The target is an acyl carrier protein from Actinomycetes.

Target sequence: MRAIDYPRVLEEVEACWRDVAPTSAMTLAPHDNLFEGGADSFTFIRLVRSVEAACEVTLPLLEVFEDPQLATIARCVIEARRR

Starting minibinder: SMSEEELDRAAFVKLLIEMVAALVESMKNGPSKKSEKILKDIELRLEDLREHDPEVADKVEKWVKEALG

Backbone model:
Amino acid sequence: MRAIDYPRVLEEVEACWRDVAPTSAMTLAPHDNLFEGGADSFTFIRLVRSVEAACEVTLPLLEVFEDPQLATIARCVIEARRR
Amino acid sequence: SMSEEELDRAAFVKLLIEMVAALVESMKNGPSKKSEKILKDIELRLEDLREHDPEVADKVEKWVKEALG
């Protein structure tokens, strides 16, 4: 994974989180667990779908669910673009 | 063309289907701590679906039970 791609992708993922997050949700650090940070299952789904649309990729839904962090989503975006 | 809510629900059902497939695979050599965790995760996600759309949750829950035998 190229280091220069990650910060830009992470910023886009963070923007998607701000768009979908409930008003009660905390601002998340990249490695915070989304469900502990205020996401429910539908917030999680909306986040993934928003990132897929914004980044024009398909994300591995179960893989992201198993480690549900903004950082994980950013890594998966980078990996999806290389395929 | 589907609405955004319909697409969200479809993606959530897809996640549940993938989780059930992972559960079945994890049980190939009998129950394990991994299979117990996956089952618990499925149950938690079904609770969220039920709060959102009880009729869809009933259908998915029936499917999950049939898939698991």
């Amino acid at each position: 994974m190229r280091a220069i791609d990650y910060p830009r992708v992470l910023e886009e993922v963070e923007a998607c989180w701000r768009d979908v997050a409930p008003t009660s949700a905390m601002t998340l650090a990249p490695h915070d667990n989304l469900f502990e940070g205020g996401a429910d299952s539908f917030t999680f789904i909306r986040l993934v779908r928003s990132v897929e649309a914004a980044c024009e990729v398909t994300l591995p839904l179960l893989e992201v669910f198993e480690d549900p962090q903004l950082a994980t989503i950013a890594r998966c975006v980078i990996e999806a673009r290389r395929r | 063309s589907m609405s955004e809510e319909e697409l969200d629900r479809a993606a959530f059902v897809k996640l549940l289907i993938e989780m059930v497939a992972a559960l079945v695979e994890s049980m190939k050599n009998g129950p394990s701590k991994k299979s117990e965790k996956i089952l618990k995760d499925i149950e938690l996600r079904l609770e969220d679906l039920r709060e959102h759309d009880p009729e869809v949750a009933d259908k998915v829950e029936k499917w999950v039970k049939e898939a698991l035998g």

All structures and binding effects described here are computed predictions, not measurements.

## Step 1: F12→A + I38→L + R45→V

In the starting binder, F12 lies against target S41, F42 and I45, R45 hydrogen-bonds to target S41 and touches F65, and I38 has no steady partner. The variant scores above the start and becomes the baseline. A12 meets target F42, V45 keeps F65, and L38 grazes E66. Binder D8 and R9 also reach target F42, and M19 reaches L62, while A11 loosens from I45. Smaller side chains may let the helices settle differently, though no single replacement can be credited.

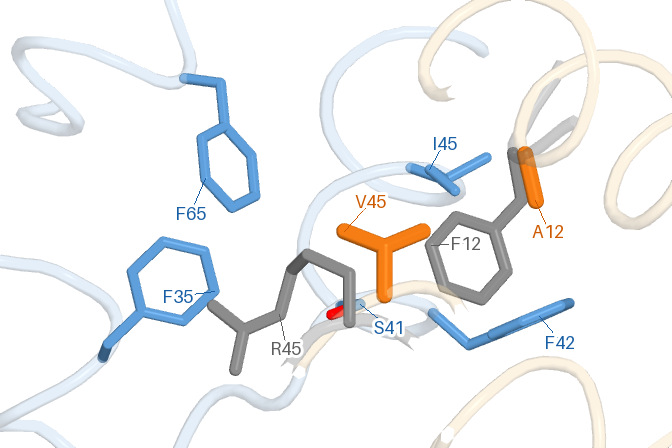
F12→A and R45→V, with old side chains gray, new ones orange, and target F35, S41, F42, I45 and F65 blue. Throughout, dashed lines are the polar contacts of just the one model drawn; the description keeps to bonds found in a majority of the models.

## Step 2: M19→L

M19, on the binder's first helix, rests on target L62 and F65. Leucine scores level with the baseline and is not kept. It touches the same residues, suggesting that this nonpolar patch has no particular need for sulfur.

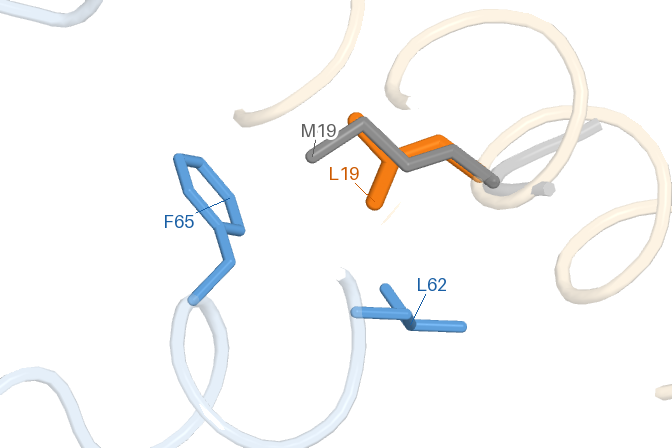
M19→L beside target L62 and F65.

## Step 3: E18→Y + L44→H + D48→I

Binder E18 hydrogen-bonds to the backbone of target L62. On the second helix, L44 brushes target S41 and F65, and D48 hydrogen-bonds to the backbone and side chain of S41. This combination scores far below the baseline. No reliable binding arrangement emerges; losing the carboxylates' hydrogen bonds is a plausible cause.

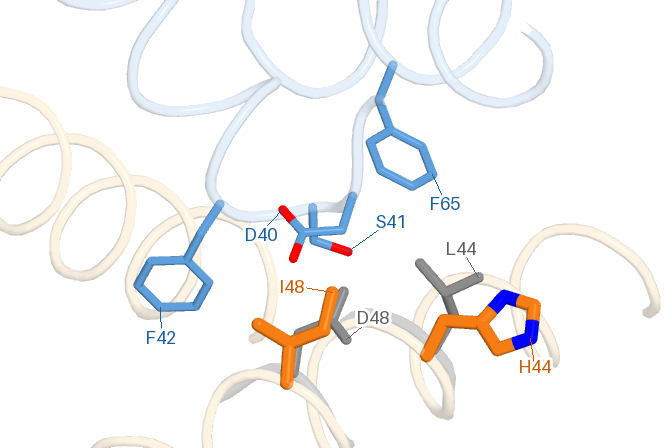
D48→I and L44→H overlaid on the baseline pose, near target D40, S41, F42 and F65.

## Step 4: A11→M + A12→N + D41→R

Binder A11 only skims target I45, R49 and L61, while A12 touches target F42 and D41 touches F65. The variant scores about even with the baseline, which stays. M11 packs against target I45, V48, R49 and L61, N12 adds a hydrogen bond to S41, and R41 retains F65. These gains may be offset elsewhere, as binder M19 leaves target L62 and D48 leaves F42.

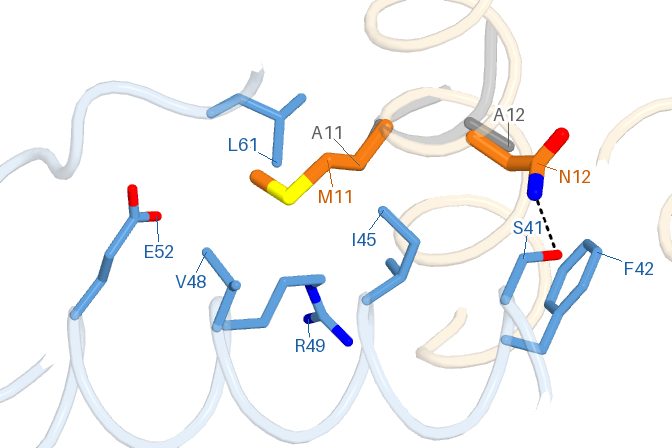
A11→M and A12→N among target S41, F42, I45, V48, R49 and L61.

## Step 5: H52→Y

H52, on the binder's second helix, leans on target F42. With tyrosine the design scores much the same, so histidine remains. The new ring also meets F42, but binder R9 loses that contact. Either ring apparently serves.

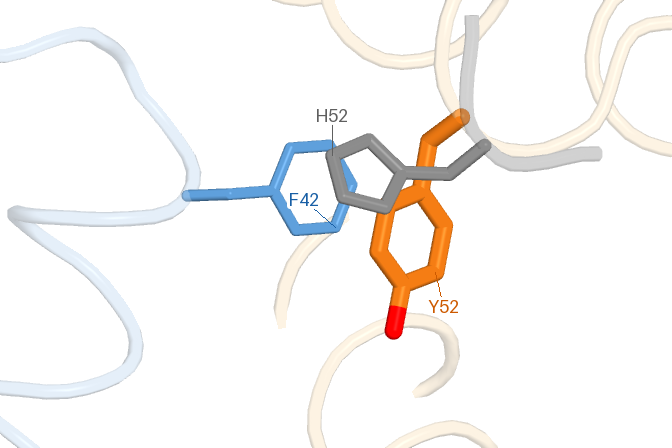
H52→Y beside target F42.

## Step 6: D48→S

Besides hydrogen-bonding to target S41, binder D48 packs against S41 and F42 and sits near the like charge of target D40. Serine scores below the baseline. It keeps only the F42 contact, which suggests that the bonds to S41 are worth more than relief from charge repulsion.

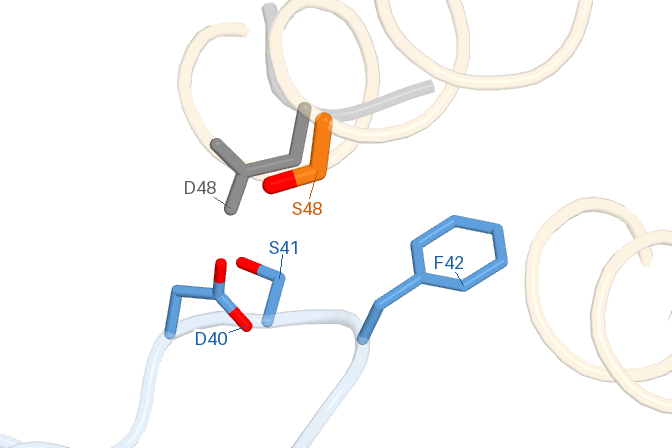
D48→S near target D40, S41 and F42.

## Step 7: D41→W

D41, on the binder's second helix, lies against target F65. The replacement scores on a par with the baseline and is set aside. Tryptophan spans target F65 and E66, but the wider coverage brings no predicted gain, perhaps because the site is peripheral.

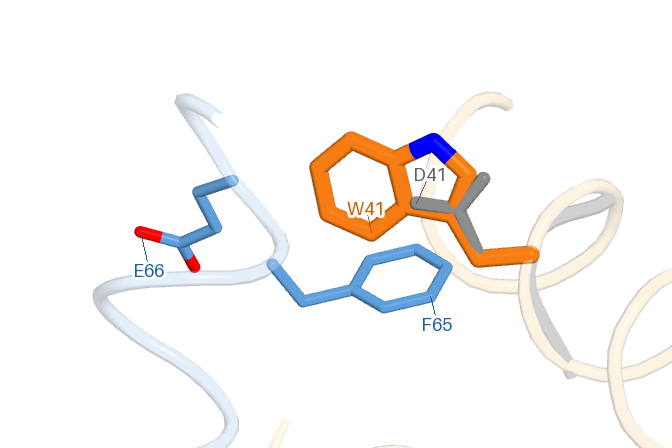
D41→W beside target F65 and E66.

## Step 8: L7→K + V45→I + L49→R

Binder L7, V45 and L49 touch target R49, F65 and F42, respectively. Together the replacements score far below the baseline. The binder cannot be placed with confidence. A charged arginine may be a poor substitute for leucine against the F42 ring, although the other changes could contribute.

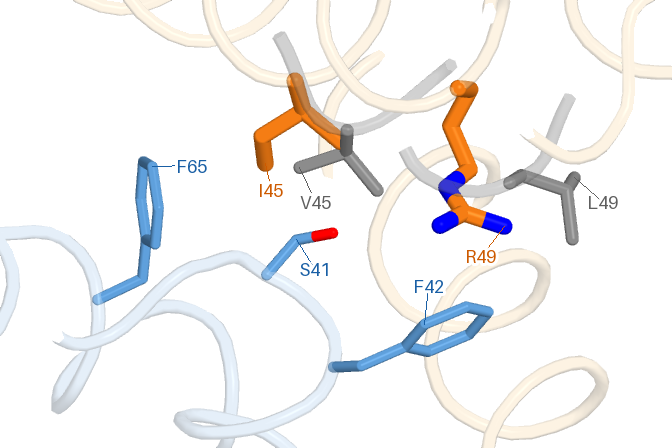
V45→I and L49→R near target S41, F42 and F65.

## Step 9: E4→N + L15→Y + D48→I

Binder E4 forms a salt bridge with target R49, L15 nests among target L61, L62 and F65, and D48 bonds to target S41. The result scores far below the baseline, and its docking is uncertain. Asparagine lacks the charge, tyrosine may crowd the patch, and an isoleucine side chain cannot hydrogen-bond; any of these could be responsible.

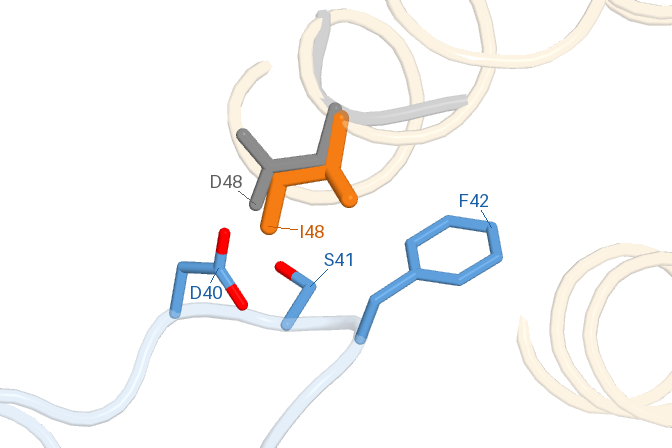
D48→I overlaid on the baseline pose, near target D40, S41 and F42.

## Step 10: A11→R + A12→L + L44→I

Binder A11 sits at the fringe of target I45, R49 and L61, A12 meets target F42, and L44 lightly touches S41 and F65. The variant scores far below the baseline, with no dependable model of the complex. Arginine may repel target R49, and leucine may restore unwelcome bulk at position 12.

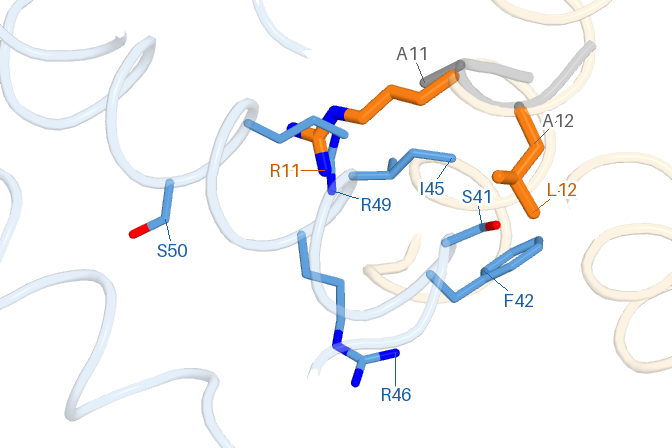
A11→R and A12→L overlaid on the baseline pose, near target S41, F42, I45, R46 and R49.

## Step 11: E18→M

E18, on the binder's first helix, lies against target L62 and hydrogen-bonds to its backbone. Methionine scores level with the baseline and is not adopted. Packing survives without the hydrogen bond, so that bond seems dispensable, or replaceable by nonpolar contact.

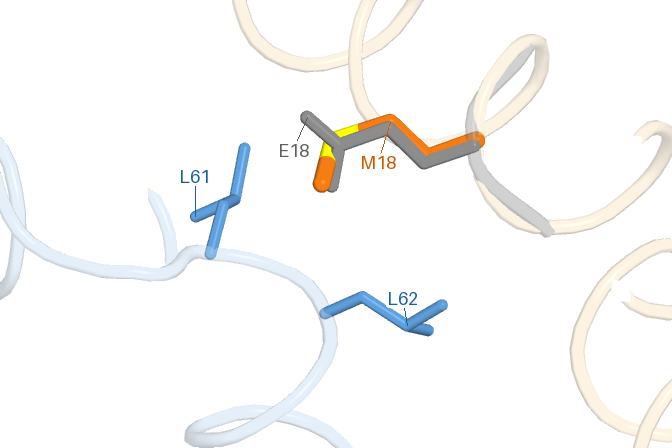
E18→M beside target L61 and L62.

## Step 12: R9→L + E18→M + M19→V

Binder R9 touches target F42, E18 engages target L62, and M19 spans L62 and F65. This design scores far below the baseline. L9 scarcely reaches F42, M18 keeps L62, and V19 holds only F65. Binder L15 exchanges target L62 for F44, and A11 gains I45. Since E18→M alone is neutral, thinner packing from positions 9 and 19 is the likelier cause.

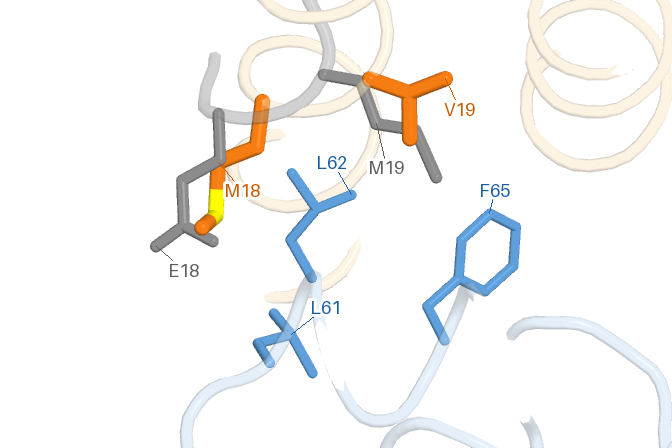
M19→V and E18→M near target L61, L62 and F65.

## Step 13: E4→L + L7→R + H52→R

Binder E4 pairs with target R49, L7 lies along that same arginine, and H52 touches target F42. Replacing them gives a design that scores far below the baseline. L4 has no steady partner, R7 hardly touches R49, and binder D8 loses its own salt bridge to it. R52 keeps F42 and pairs with target D40, but approaches the positive R46. Although binder L44 gains target F35 and F65, the losses around R49 probably dominate.

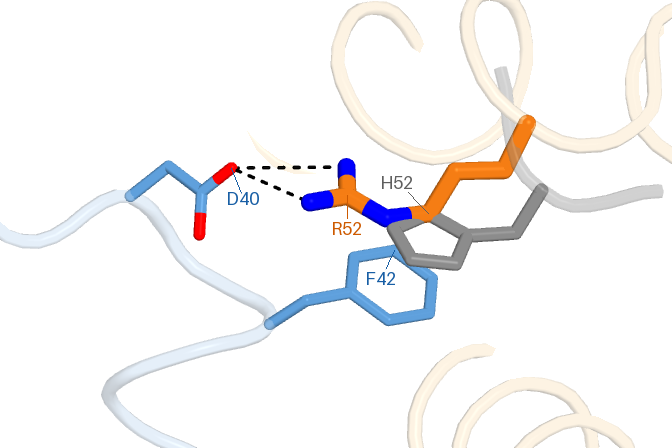
H52→R beside target D40 and F42.

## Step 14: L7→W + L15→F + L38→F

Among these binder leucines, L7 touches target R49, L15 sits between target L61, L62 and F65, and L38 grazes E66. The aromatic set scores far below the baseline. No trustworthy pose results. Crowding is a reasonable guess, particularly at the closely surrounded position 15.

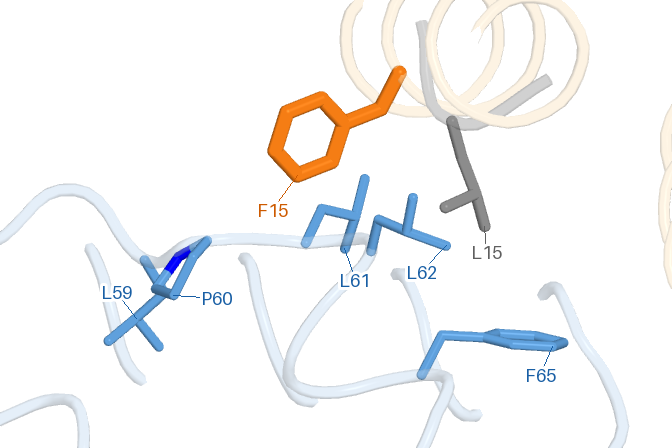
L15→F overlaid on the baseline pose, near target L59, P60, L61, L62 and F65.

## Step 15: L15→K

Binder L15 presents a branched hydrocarbon to target L61, L62 and F65. On its own, lysine scores far below the baseline. The complex is no longer confidently modelled, probably because burying a charge in this nonpolar patch strips away its water without supplying a partner.

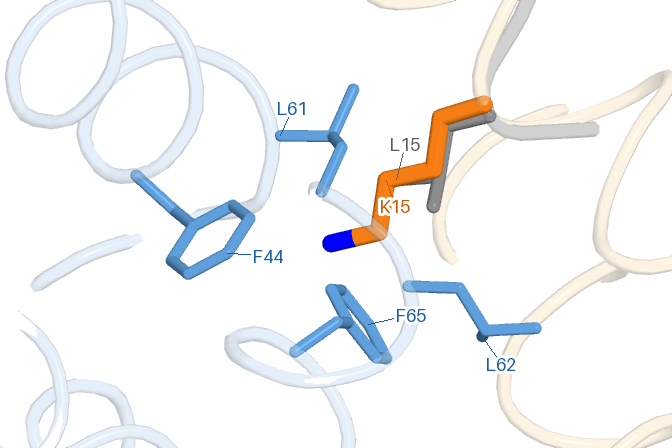
L15→K overlaid on the baseline pose, near target F44, L61, L62 and F65.

## Step 16: A11→V

A11, on the binder's first helix, makes only glancing contact with target I45, R49 and L61. Valine scores above the baseline and is carried forward. It packs against all of them, and binder K14 now reaches target L61. A modest nonpolar addition seems to fill a gap while preserving neighbouring contacts. Methionine also reaches these residues in step 4, but its companion replacements obscure its own effect.

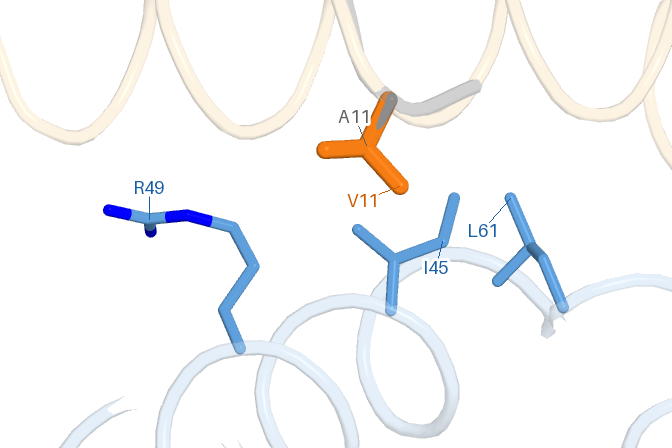
A11→V among target I45, R49 and L61.

## Step 17: L7→K + D8→N + P54→A

Binder L7 touches target R49, while D8 forms a salt bridge with it and rests on target F42 and R46. P54, on the third helix, has no steady target contact. The variant scores about equal to the new baseline and is not retained. K7 still lies along R49 despite their like charges, and N8 hydrogen-bonds to R49 and touches target F42 and I45. The remaining salt bridge from binder E4 may explain this tolerance, which also makes L7→K a less likely culprit in step 8.

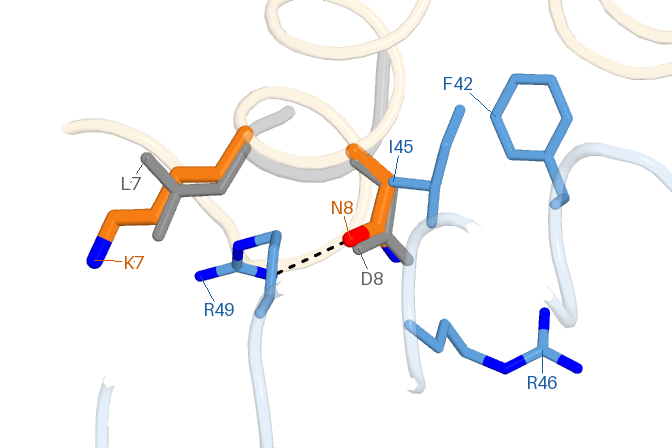
D8→N and L7→K near target F42, I45, R46 and R49.

## Step 18: S3→T + M19→L + E61→Q

Binder M19 touches target L62 and F65, whereas S3, in a loop, and E61, on the third helix, have no lasting contacts. Scoring neither above nor below the baseline, the variant leaves it in place. L19 keeps the same partners and the others remain unengaged, consistent with step 2.

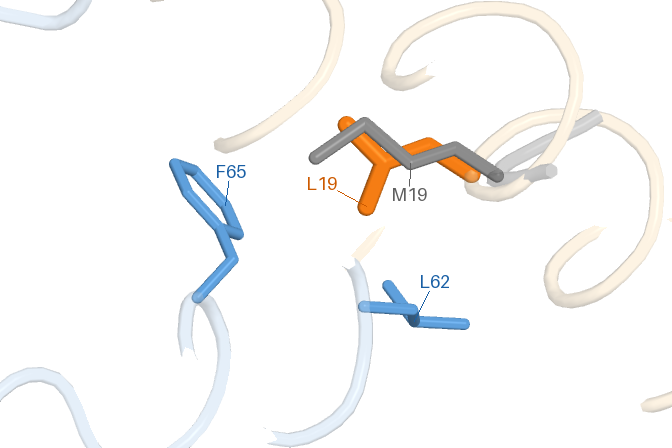
M19→L against target L62 and F65.

## Step 19: E4→W + K14→I + K34→N

Binder E4 pairs with target R49, K14 rests on target L61, and K34 makes no steady contact. The combination scores far below the baseline, and no convincing pose is found. Loss of the salt bridge is a plausible reason, since every variant lacking E4 fares badly, but none changes E4 alone.

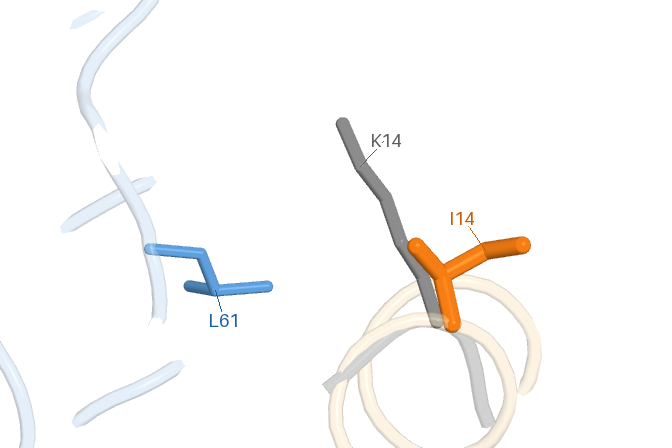
K14→I overlaid on the baseline pose, beside target L61.

## The resulting design

The best design scores above the start and has a confidently predicted interface. It carries A11→V + F12→A + I38→L + R45→V.

Final sequence: SMSEEELDRAVAVKLLIEMVAALVESMKNGPSKKSEKLLKDIELVLEDLREHDPEVADKVEKWVKEALG

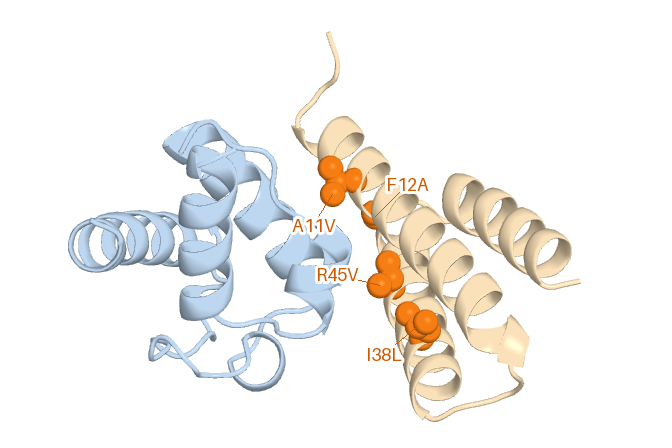
The final complex, with the target pale blue, the binder pale orange, and side chains that differ from the start as orange spheres.

The predictions favor a binder whose first two helices offer modestly sized nonpolar side chains, flanked by polar anchors. Leucine suits position 15, against target L61, L62 and F65, supported by methionine or leucine at 19. Valine at 11 fits among target I45, R49 and L61. Compact residues at 12 and 45 appear helpful, though only as part of a joint change. Target F42 is covered by binder L49 and by histidine or tyrosine at 52.

For the anchors, the predictions favor aspartate at 48, hydrogen-bonded to target S41, and less certainly glutamate at 4, paired with target R49. Binder positions 8, 18 and 41 allow some variation. The clearest things to avoid are a positive charge at 15 and loss of the hydrogen bonds at 48. Combined replacements also caution against aromatics at 15, bulk at 12, valine at 19, and arginine at 11 or 49. Added contact alone does not ensure stronger predicted binding.